Side-chain substitutions in a nanobody modelled against Flammeovirga arsenate reductase

A phenylalanine on a β-strand, flanked by valines, marks the site on Flammeovirga arsenate reductase that this nanobody is modelled to occupy. All structures and effects described here come from computation, and none has been measured.

Target sequence: MSLSITKRPVILYDSSCPKQSKFAKDVNLKIADLREIEVNACPISERLLVGILEKMRVKPSSVLINEKSPWYRCFSDDFNEMNDVVLVRTLVDFPSLLKTPIVILDEQVFVDPKEEYLPVEELAY

Starting nanobody sequence: QVQLQESGGGLVQAGGSLRLSCAASGGISSIKDMAWFRQAPGKAREFAAGILVADSYTDYEDSVKGRFTISRDNAKNTMYLQMNSLKPEDTAVYYCAARTYVVIGPPWRAKYMEYWGKGTQVTVSS

Folding the sequences together gives this model.
């Protein structure tokens, strides 16, 4: 199997959304060693995005793209034609295009999950 | 408030076919994916087939690949499982499940599913 997406649990979130900020805090209370990445304050790692895309078996536009982003209309038809390199660059340049929150845990990527369905306590003792 | 109702289960001879249906109602616009799980006597509930609503991407447990086909009719908000070449080991209660978020990366786990139907019995006689 391919390389790990990340060595630590990760949450990607948009702090400009109060619901996402609350969600990130709640997840932090449940998941030890959670790395919090606020997508407006820090550039999203290209390596992290590549790792997520390597797990994909579907077009990213169906699961990863935020159609409510103000940038969406600038790219909407192009998402179906983008290769992974261009897509990663686009998401780094326009982070609001990424659906958030995303939790990465147990080599699985949870897109906009509910807190109660995250597999807490399964990582370590 | 999503509600799921399975139908189409029954008794069939080995080699036969059945088609299961799962009708969804309630907050169906929020559903991101759906799946069929099955529970054989004395065993845990296990993934059989899954489908993403937006993309119609499908995934199957290895023992059913090529024999089962999952599909969805978006207009009717109904998921189907066409089961061909049925074997006695396919005997189980089949459950429809749904969730409002997406998990990328295997495996499909029952604990990630938010909503469940009551189940429909499938019995395959030899």
């Amino acid at each position: 199997m391919s390389l790990s997406i990340t060595k630590r649990p990760v949450i990607l979130y948009d702090s400009s959304c109060p619901k996402q900020s609350k969600f990130a805090k709640d997840v932090n209370l449940k998941i030890a060693d959670l790395r919090e990445i606020e997508v407006n304050a820090c550039p999203i790692s290209e390596r992290l995005l590549v790792g997520i895309l390597e797990k994909m078996r579907v077009k990213p536009s169906s699961v990863l793209i935020n159609e409510k982003s103000p940038w969406y209309r600038c790219f909407s038809d192009d998402f179906n034609e983008m290769n992974d390199v261009v897509l990663v660059r686009t998401l780094v340049d326009f982070p609001s295009l990424l659906k958030t929150p995303i939790v990465i845990l147990d080599e699985q990527v949870f897109v906009d999950p509910k807190e109660e369905y995250l597999p807490v306590e399964e990582l370590a003792y | 408030q999503v509600q799921l109702q399975e139908s189409g289960g029954g008794l069939v001879q080995a080699g036969g076919s059945l088609r299961l249906s799962c009708a969804a109602s309630g907050g169906i616009s929020s559903i991101k994916d759906m799946a069929w799980f099955r529970q054989a006597p004395g065993k845990a509930r296990e993934f059989a087939a899954g489908i993403l609503v937006a993309d119609s991407y499908t995934d199957y447990e290895d023992s059913v690949k090529g024999r089962f086909t999952i599909s969805r009719d978006n207009a009717k908000n109904t998921m189907y499982l066409q089961m061909n070449s049925l074997k006695p080991e396919d005997t189980a209660v089949y459950y429809c499940a749904a969730r409002t978020y997406v998990v990328i990366g295997p495996p499909w786990r029952a604990k990630y599913m938010e909503y469940w139907g009551k189940g429909t019995q499938v019995t395959v006689s030899s």

Numbering runs sequentially along each chain, without an antibody scheme. That phenylalanine is target F110. The binder's CDR3 lies alongside its strand, with binder V102 and I104 forming backbone hydrogen bonds to target V111 and V109, respectively. CDR2 meets the target near R57 and V58. Each round modifies the parent sequence, meaning the best design so far, and is compared with it. Substitutions always refer to the binder.

Round 1 tests I104->V in CDR3, and predicted affinity is lower. Valine keeps the backbone pairing with target V109 and still touches target K55 and M56, but binder G105 and P107 lose their backbone hydrogen bonds to target Q108. The shorter side chain may fill this largely hydrophobic recess less well, so isoleucine stays.

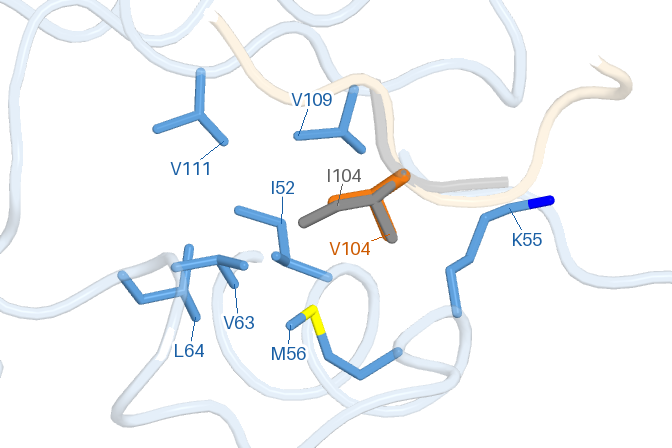
I104->V near target K55, M56 and V109, with the old side chain gray, the new one orange and target residues blue. Throughout, dashed lines are the polar contacts of just the one model drawn; the text follows the consensus of the predictions, so the two can differ.

In round 2, the CDR3 substitution E114->Y is predicted to be very harmful. The glutamate forms a salt bridge with target K114 and rests against target Y117, whereas tyrosine keeps only the latter contact. Binder Y101 gains a hydrogen bond to the backbone of target Y117, but the G105 and P107 bonds to target Q108 disappear. Loss of the charge pair is a likely cause, and the parent sequence stands.

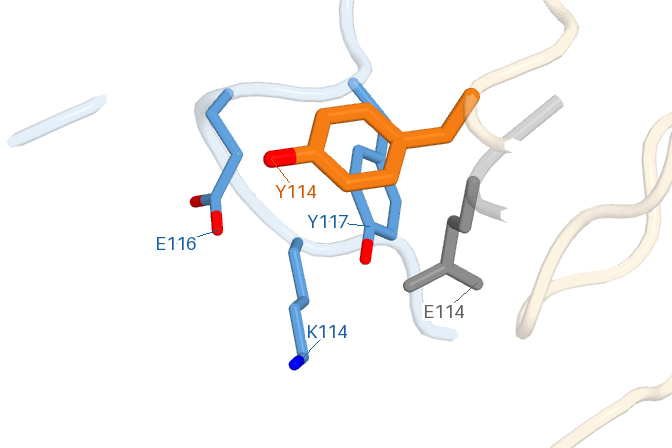
E114->Y with target K114 and Y117.

Y101->F, in round 3, gives a better predicted binder. Both rings lie against target P113 and Y117, so the contacts alone do not explain the gain. Removing the hydroxyl may spare the cost of partly burying a polar group while preserving the aromatic surface. F101 enters the parent sequence.

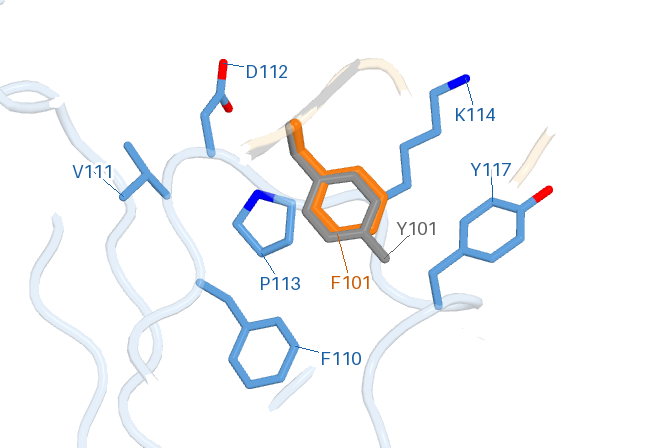
Y101->F with target F110, P113 and Y117.

Round 4 combines Y57->F + G105->F + E114->L, and predicted affinity is much lower. In CDR2, F57 keeps the tyrosine's contact with target V58 but loses target R57. In CDR3, F105 reaches target K55 and E107, and its backbone bonds to target V109 in place of Q108. L114 touches target Y117 but cannot form the salt bridge to target K114. The new contacts evidently do not compensate, although no single substitution can be blamed, and none is kept.

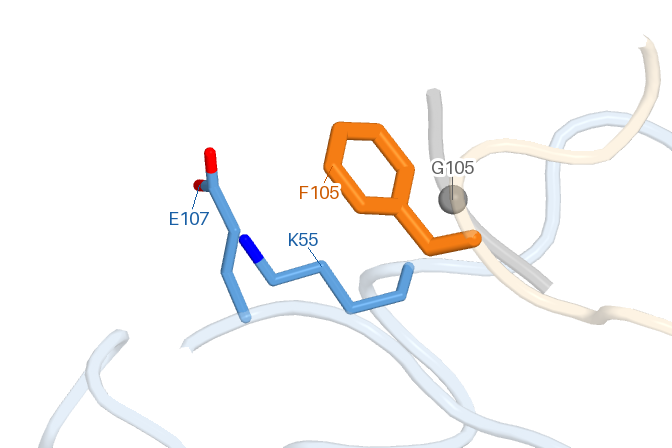
G105->F with target K55 and E107.

With V103->A in round 5, the nanobody is a much poorer predicted binder. Valine spans target Q108 and F110, while alanine reaches only F110, and the nearby G105 and P107 backbone bonds to target Q108 are lost. A β-branched side chain favors an extended backbone, so valine may both cover the target strand and hold CDR3 in shape. It remains in place.

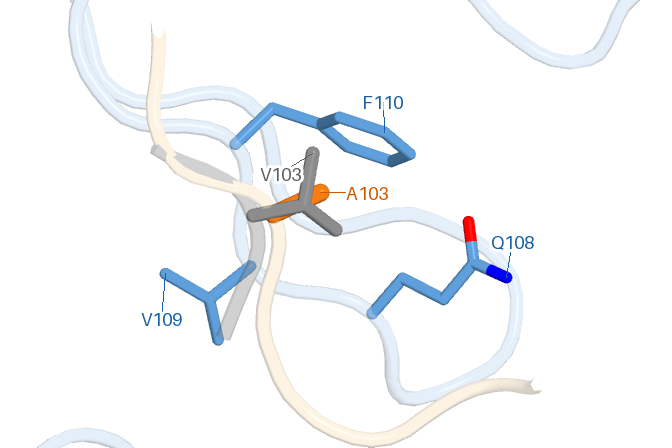
V103->A with target Q108, V109 and F110.

Round 6 introduces E114->F, which is predicted to be harmful and is not retained. The ring meets target Y117 but gives up the glutamate's contact and salt bridge with target K114. Elsewhere, binder F101 gains contact with target F110, and binder R109 a hydrogen bond to target Q108. These may soften the loss relative to tyrosine, but again an aromatic ring does not replace the charge.

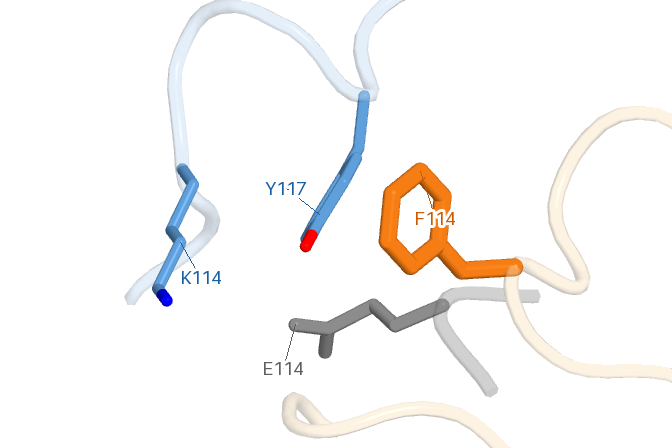
E114->F with target K114 and Y117.

Predicted affinity is far lower for E114->P in round 7, and glutamate stays. Proline also touches target Y117 without engaging target K114. Binder K111 gains a salt bridge to target E122, while binder P107 loses its bond to target Q108. Every replacement so far lacks the negative charge, and proline may add an unsuitable backbone constraint.

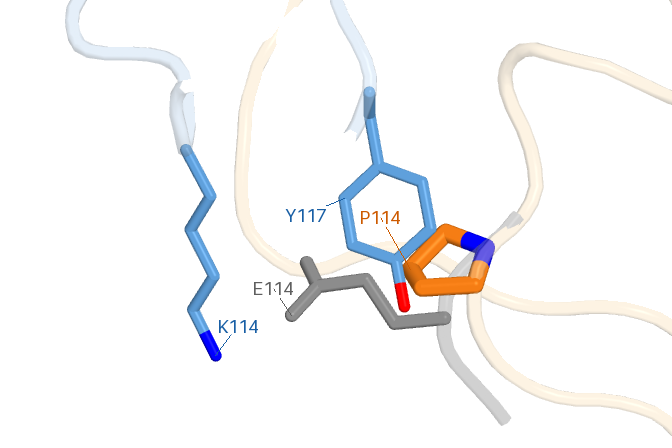
E114->P with target K114 and Y117.

Round 8 makes the CDR3 substitution P106->S, which is predicted to be helpful. Proline only grazes target Q108, whereas serine hydrogen-bonds to it through the backbone. The bonds from binder G105 and P107 to that glutamine are lost, as is its contact with binder V103. Binder L52 now meets target V58, and binder K32 approaches the like-charged target K99. With such mixed changes the cause is uncertain, but freeing the backbone from the proline ring may let the loop settle better. S106 is carried forward.

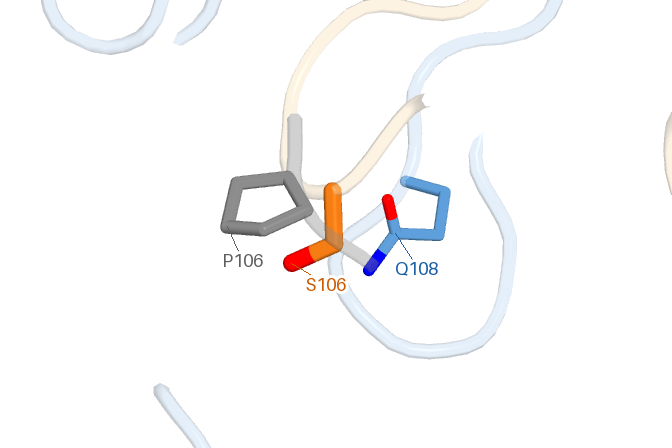
P106->S with target Q108.

F101->I is predicted to be strongly harmful in round 9. Isoleucine keeps contact with target P113 but no longer reaches target Y117, and binder E114 loses its salt bridge to target K114. Hydrophobicity alone therefore seems insufficient. A flat ring probably bridges the proline and tyrosine and helps position the neighboring charge pair, and phenylalanine is retained.

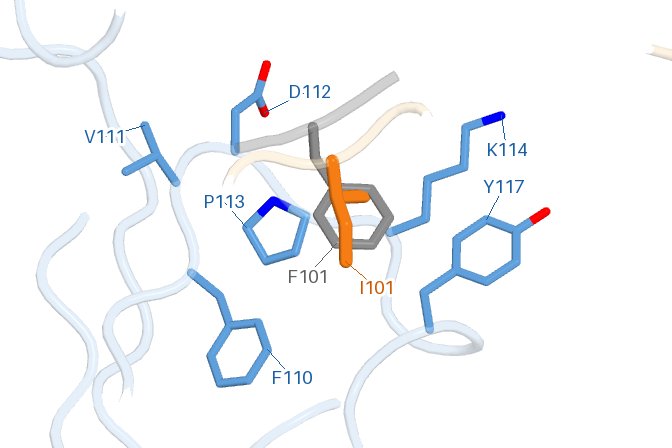
F101->I with target P113, K114 and Y117.

In round 10, Y112->F in CDR3 is predicted to be harmless, with affinity essentially unchanged. Phenylalanine preserves the contacts with target F110 and P119 and adds one with target Q108, while binder S106 loses its bond to that glutamine. The hydroxyl appears dispensable, but removing it offers no advantage, so the parent sequence keeps tyrosine.

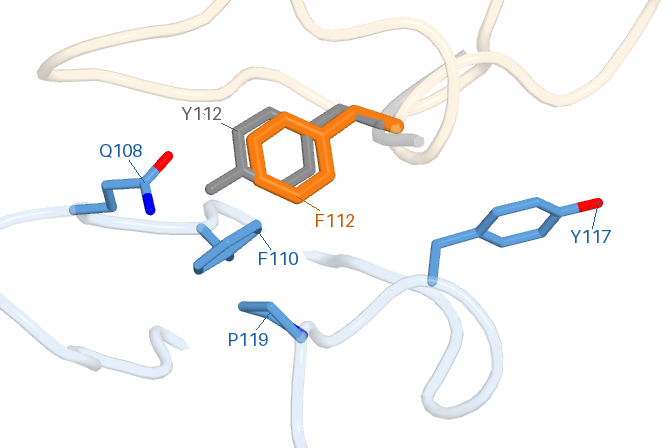
Y112->F with target Q108, F110 and P119.

Round 11 joins L52->A + V103->L + Y112->F and yields a far poorer predicted binder. Alanine in CDR2 loses the leucine's contact with target V58. L103 still touches target F110, and F112 still meets target F110 and P119, but binder E114 lies less closely against target K114. Because Y112->F is neutral alone, suspicion falls on the other two substitutions, which are not separated here. The set is discarded.

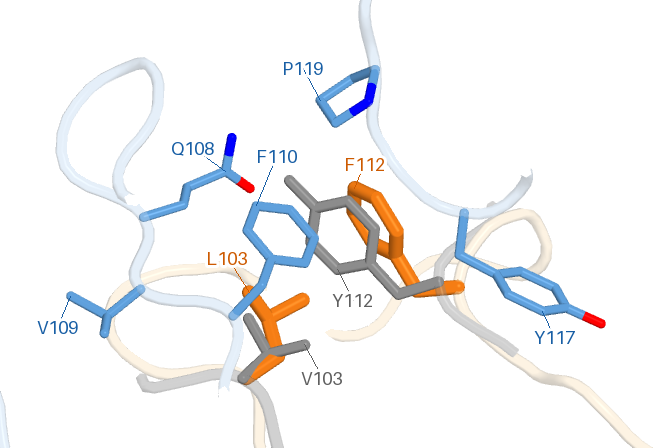
Y112->F + V103->L with target Q108, F110 and P119.

For L52->I + F101->V + E114->Y in round 12, predicted affinity is again much lower. I52 only brushes target V58, V101 holds target P113 but loses Y117, and Y114 forfeits the salt bridge to target K114. A new hydrogen bond from binder Y115 to target Y117 does not rescue the design, which is dropped. The result agrees with the earlier losses at binder positions 101 and 114, without showing each one's share.

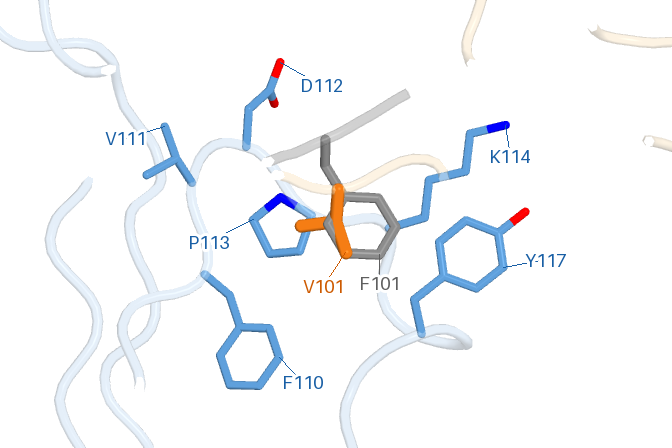
F101->V with target P113 and Y117.

Y57->R + F101->Y + S106->N, tested in round 13, is predicted to be harmful. Binder R57 trades the tyrosine's contacts with target R57 and V58 for a hydrogen bond to the V58 backbone and contact with target P60. Y101 touches target F110 as well as P113 and Y117, and N106 keeps the backbone bond to target Q108. Target K59 gains a salt bridge with binder D33 but also comes near the like-charged binder R99. Undoing the favorable change of round 3 may contribute, though it is not isolated. The parent sequence is unchanged.

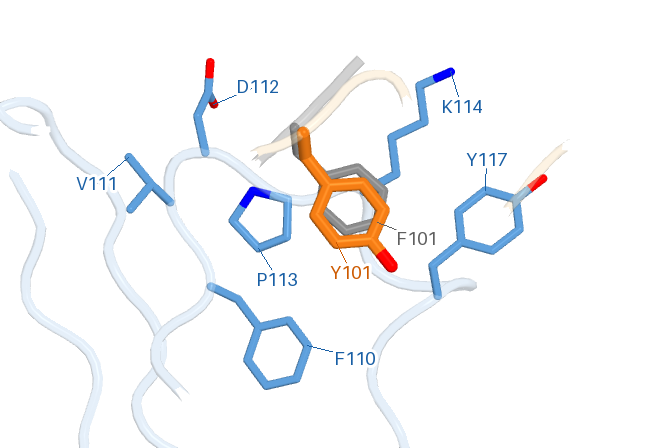
F101->Y with target F110, P113 and Y117.

Round 14 reverses a CDR3 charge with R109->E, giving a poorer predicted binder. Arginine forms a salt bridge with target E122, while glutamate finds no stable partner, and binder L52 also loses contact with target V58. With target D106 nearby too, this acidic patch plausibly prefers a positive side chain, and arginine stays.

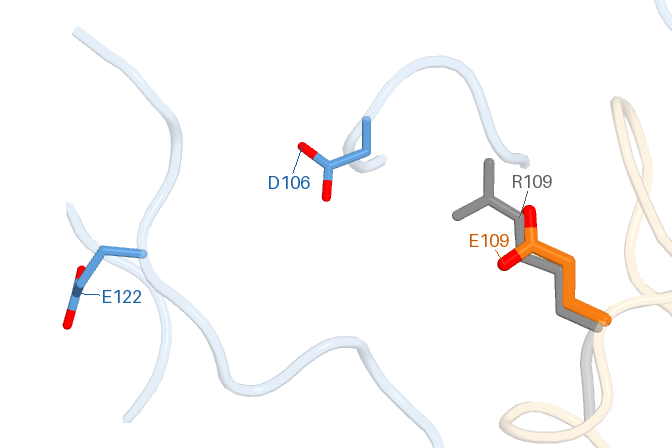
R109->E with target D106 and E122.

In round 15, T100->D in CDR3 lowers predicted affinity. Threonine has only marginal contact with target K114, and aspartate forms a salt bridge to it, while binder D59 loses its salt bridge to target R57. The contacts do not clearly explain the result. Since binder E114 already pairs with this lysine in the parent sequence, another acid may add little for the cost of shedding its water. Threonine is kept.

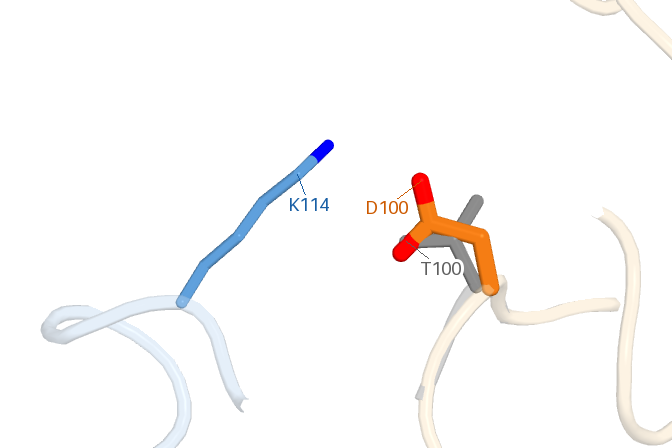
T100->D with target K114.

Round 16 applies L52->S + V103->I + R109->F, a combination predicted to be very harmful. Serine loses contact with target V58, I103 remains against target F110, and F109 exchanges the salt bridge to target E122 for a glancing contact with target Q108. Binder V102 also loses side-chain contact with target V111, and binder S106 its bond to target Q108. Several losses coincide, so their contributions are unknown, and nothing is carried forward.

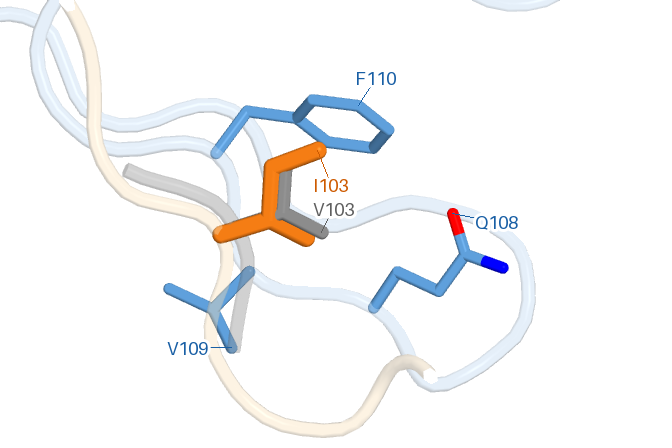
V103->I with target Q108, V109 and F110.

In round 17, I104->L + Y112->A + M113->F, all in CDR3, gives higher predicted affinity. Leucine keeps the backbone pairing with target V109 and the contacts with target K55 and M56, and extends to target V63. A112 gives up target F110 and P119 and merely skims target Y117, as does position 113 before and after its change. Binder V103, G105 and P107 regain their contacts with target Q108, and binder K32 moves away from target K99, although the salt bridge from binder D59 to target R57 is lost. Better filling of the recess and a resettled loop are plausible causes, but no substitution can be credited alone. All three are adopted.

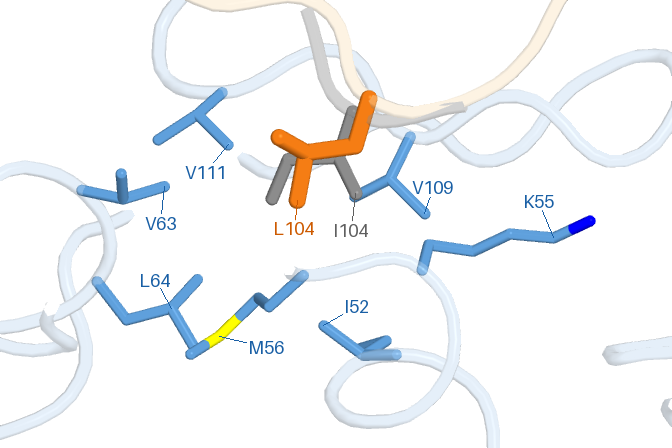
I104->L with target K55, M56, V63 and V109.

The best design overall is that of round 17, carrying Y101->F + I104->L + P106->S + Y112->A + M113->F. Its predicted affinity is far higher than that of the starting nanobody, and its interface is modelled with confidence.

Final nanobody sequence: QVQLQESGGGLVQAGGSLRLSCAASGGISSIKDMAWFRQAPGKAREFAAGILVADSYTDYEDSVKGRFTISRDNAKNTMYLQMNSLKPEDTAVYYCAARTFVVLGSPWRAKAFEYWGKGTQVTVSS

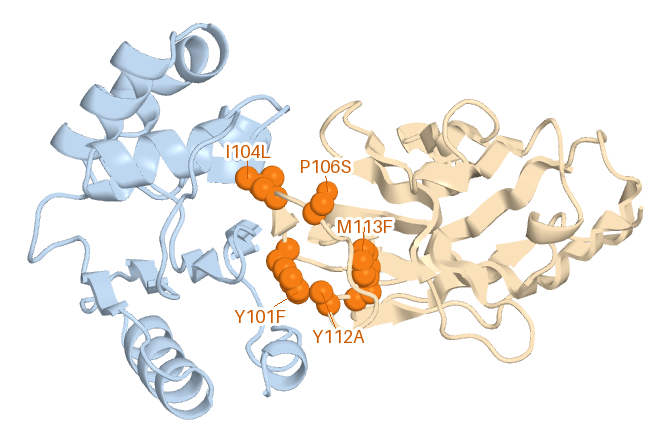
The whole final complex, with the target pale blue, the binder pale orange and side chains that differ from the start as orange spheres.

For this target, the predictions favor a CDR3 that pairs its backbone with target V109 and V111 through binder positions 104 and 102, followed by a turn that hydrogen-bonds to target Q108. Binder position 101 suits an aromatic ring against target P113 and Y117, with phenylalanine preferred to tyrosine. Valine is favored at binder 103, over target F110, and serine over proline at binder 106. Binder 104 suits a sizeable aliphatic side chain near target K55, M56 and V63, with leucine present in the best design. Binder 112 need not be aromatic, at least alongside L104 and F113.

Around this core, the predictions favor glutamate at binder 114 facing target K114, and arginine at binder 109 facing target D106 and E122. In CDR2, L52 and Y57 cover target V58 and are reasonable to keep, although they are changed only in combinations. The changes to avoid are shrinking binder 103 or 104, replacing the ring at 101 with a branched aliphatic group, removing the charge at 114, reversing it at 109, and adding an acid at 100.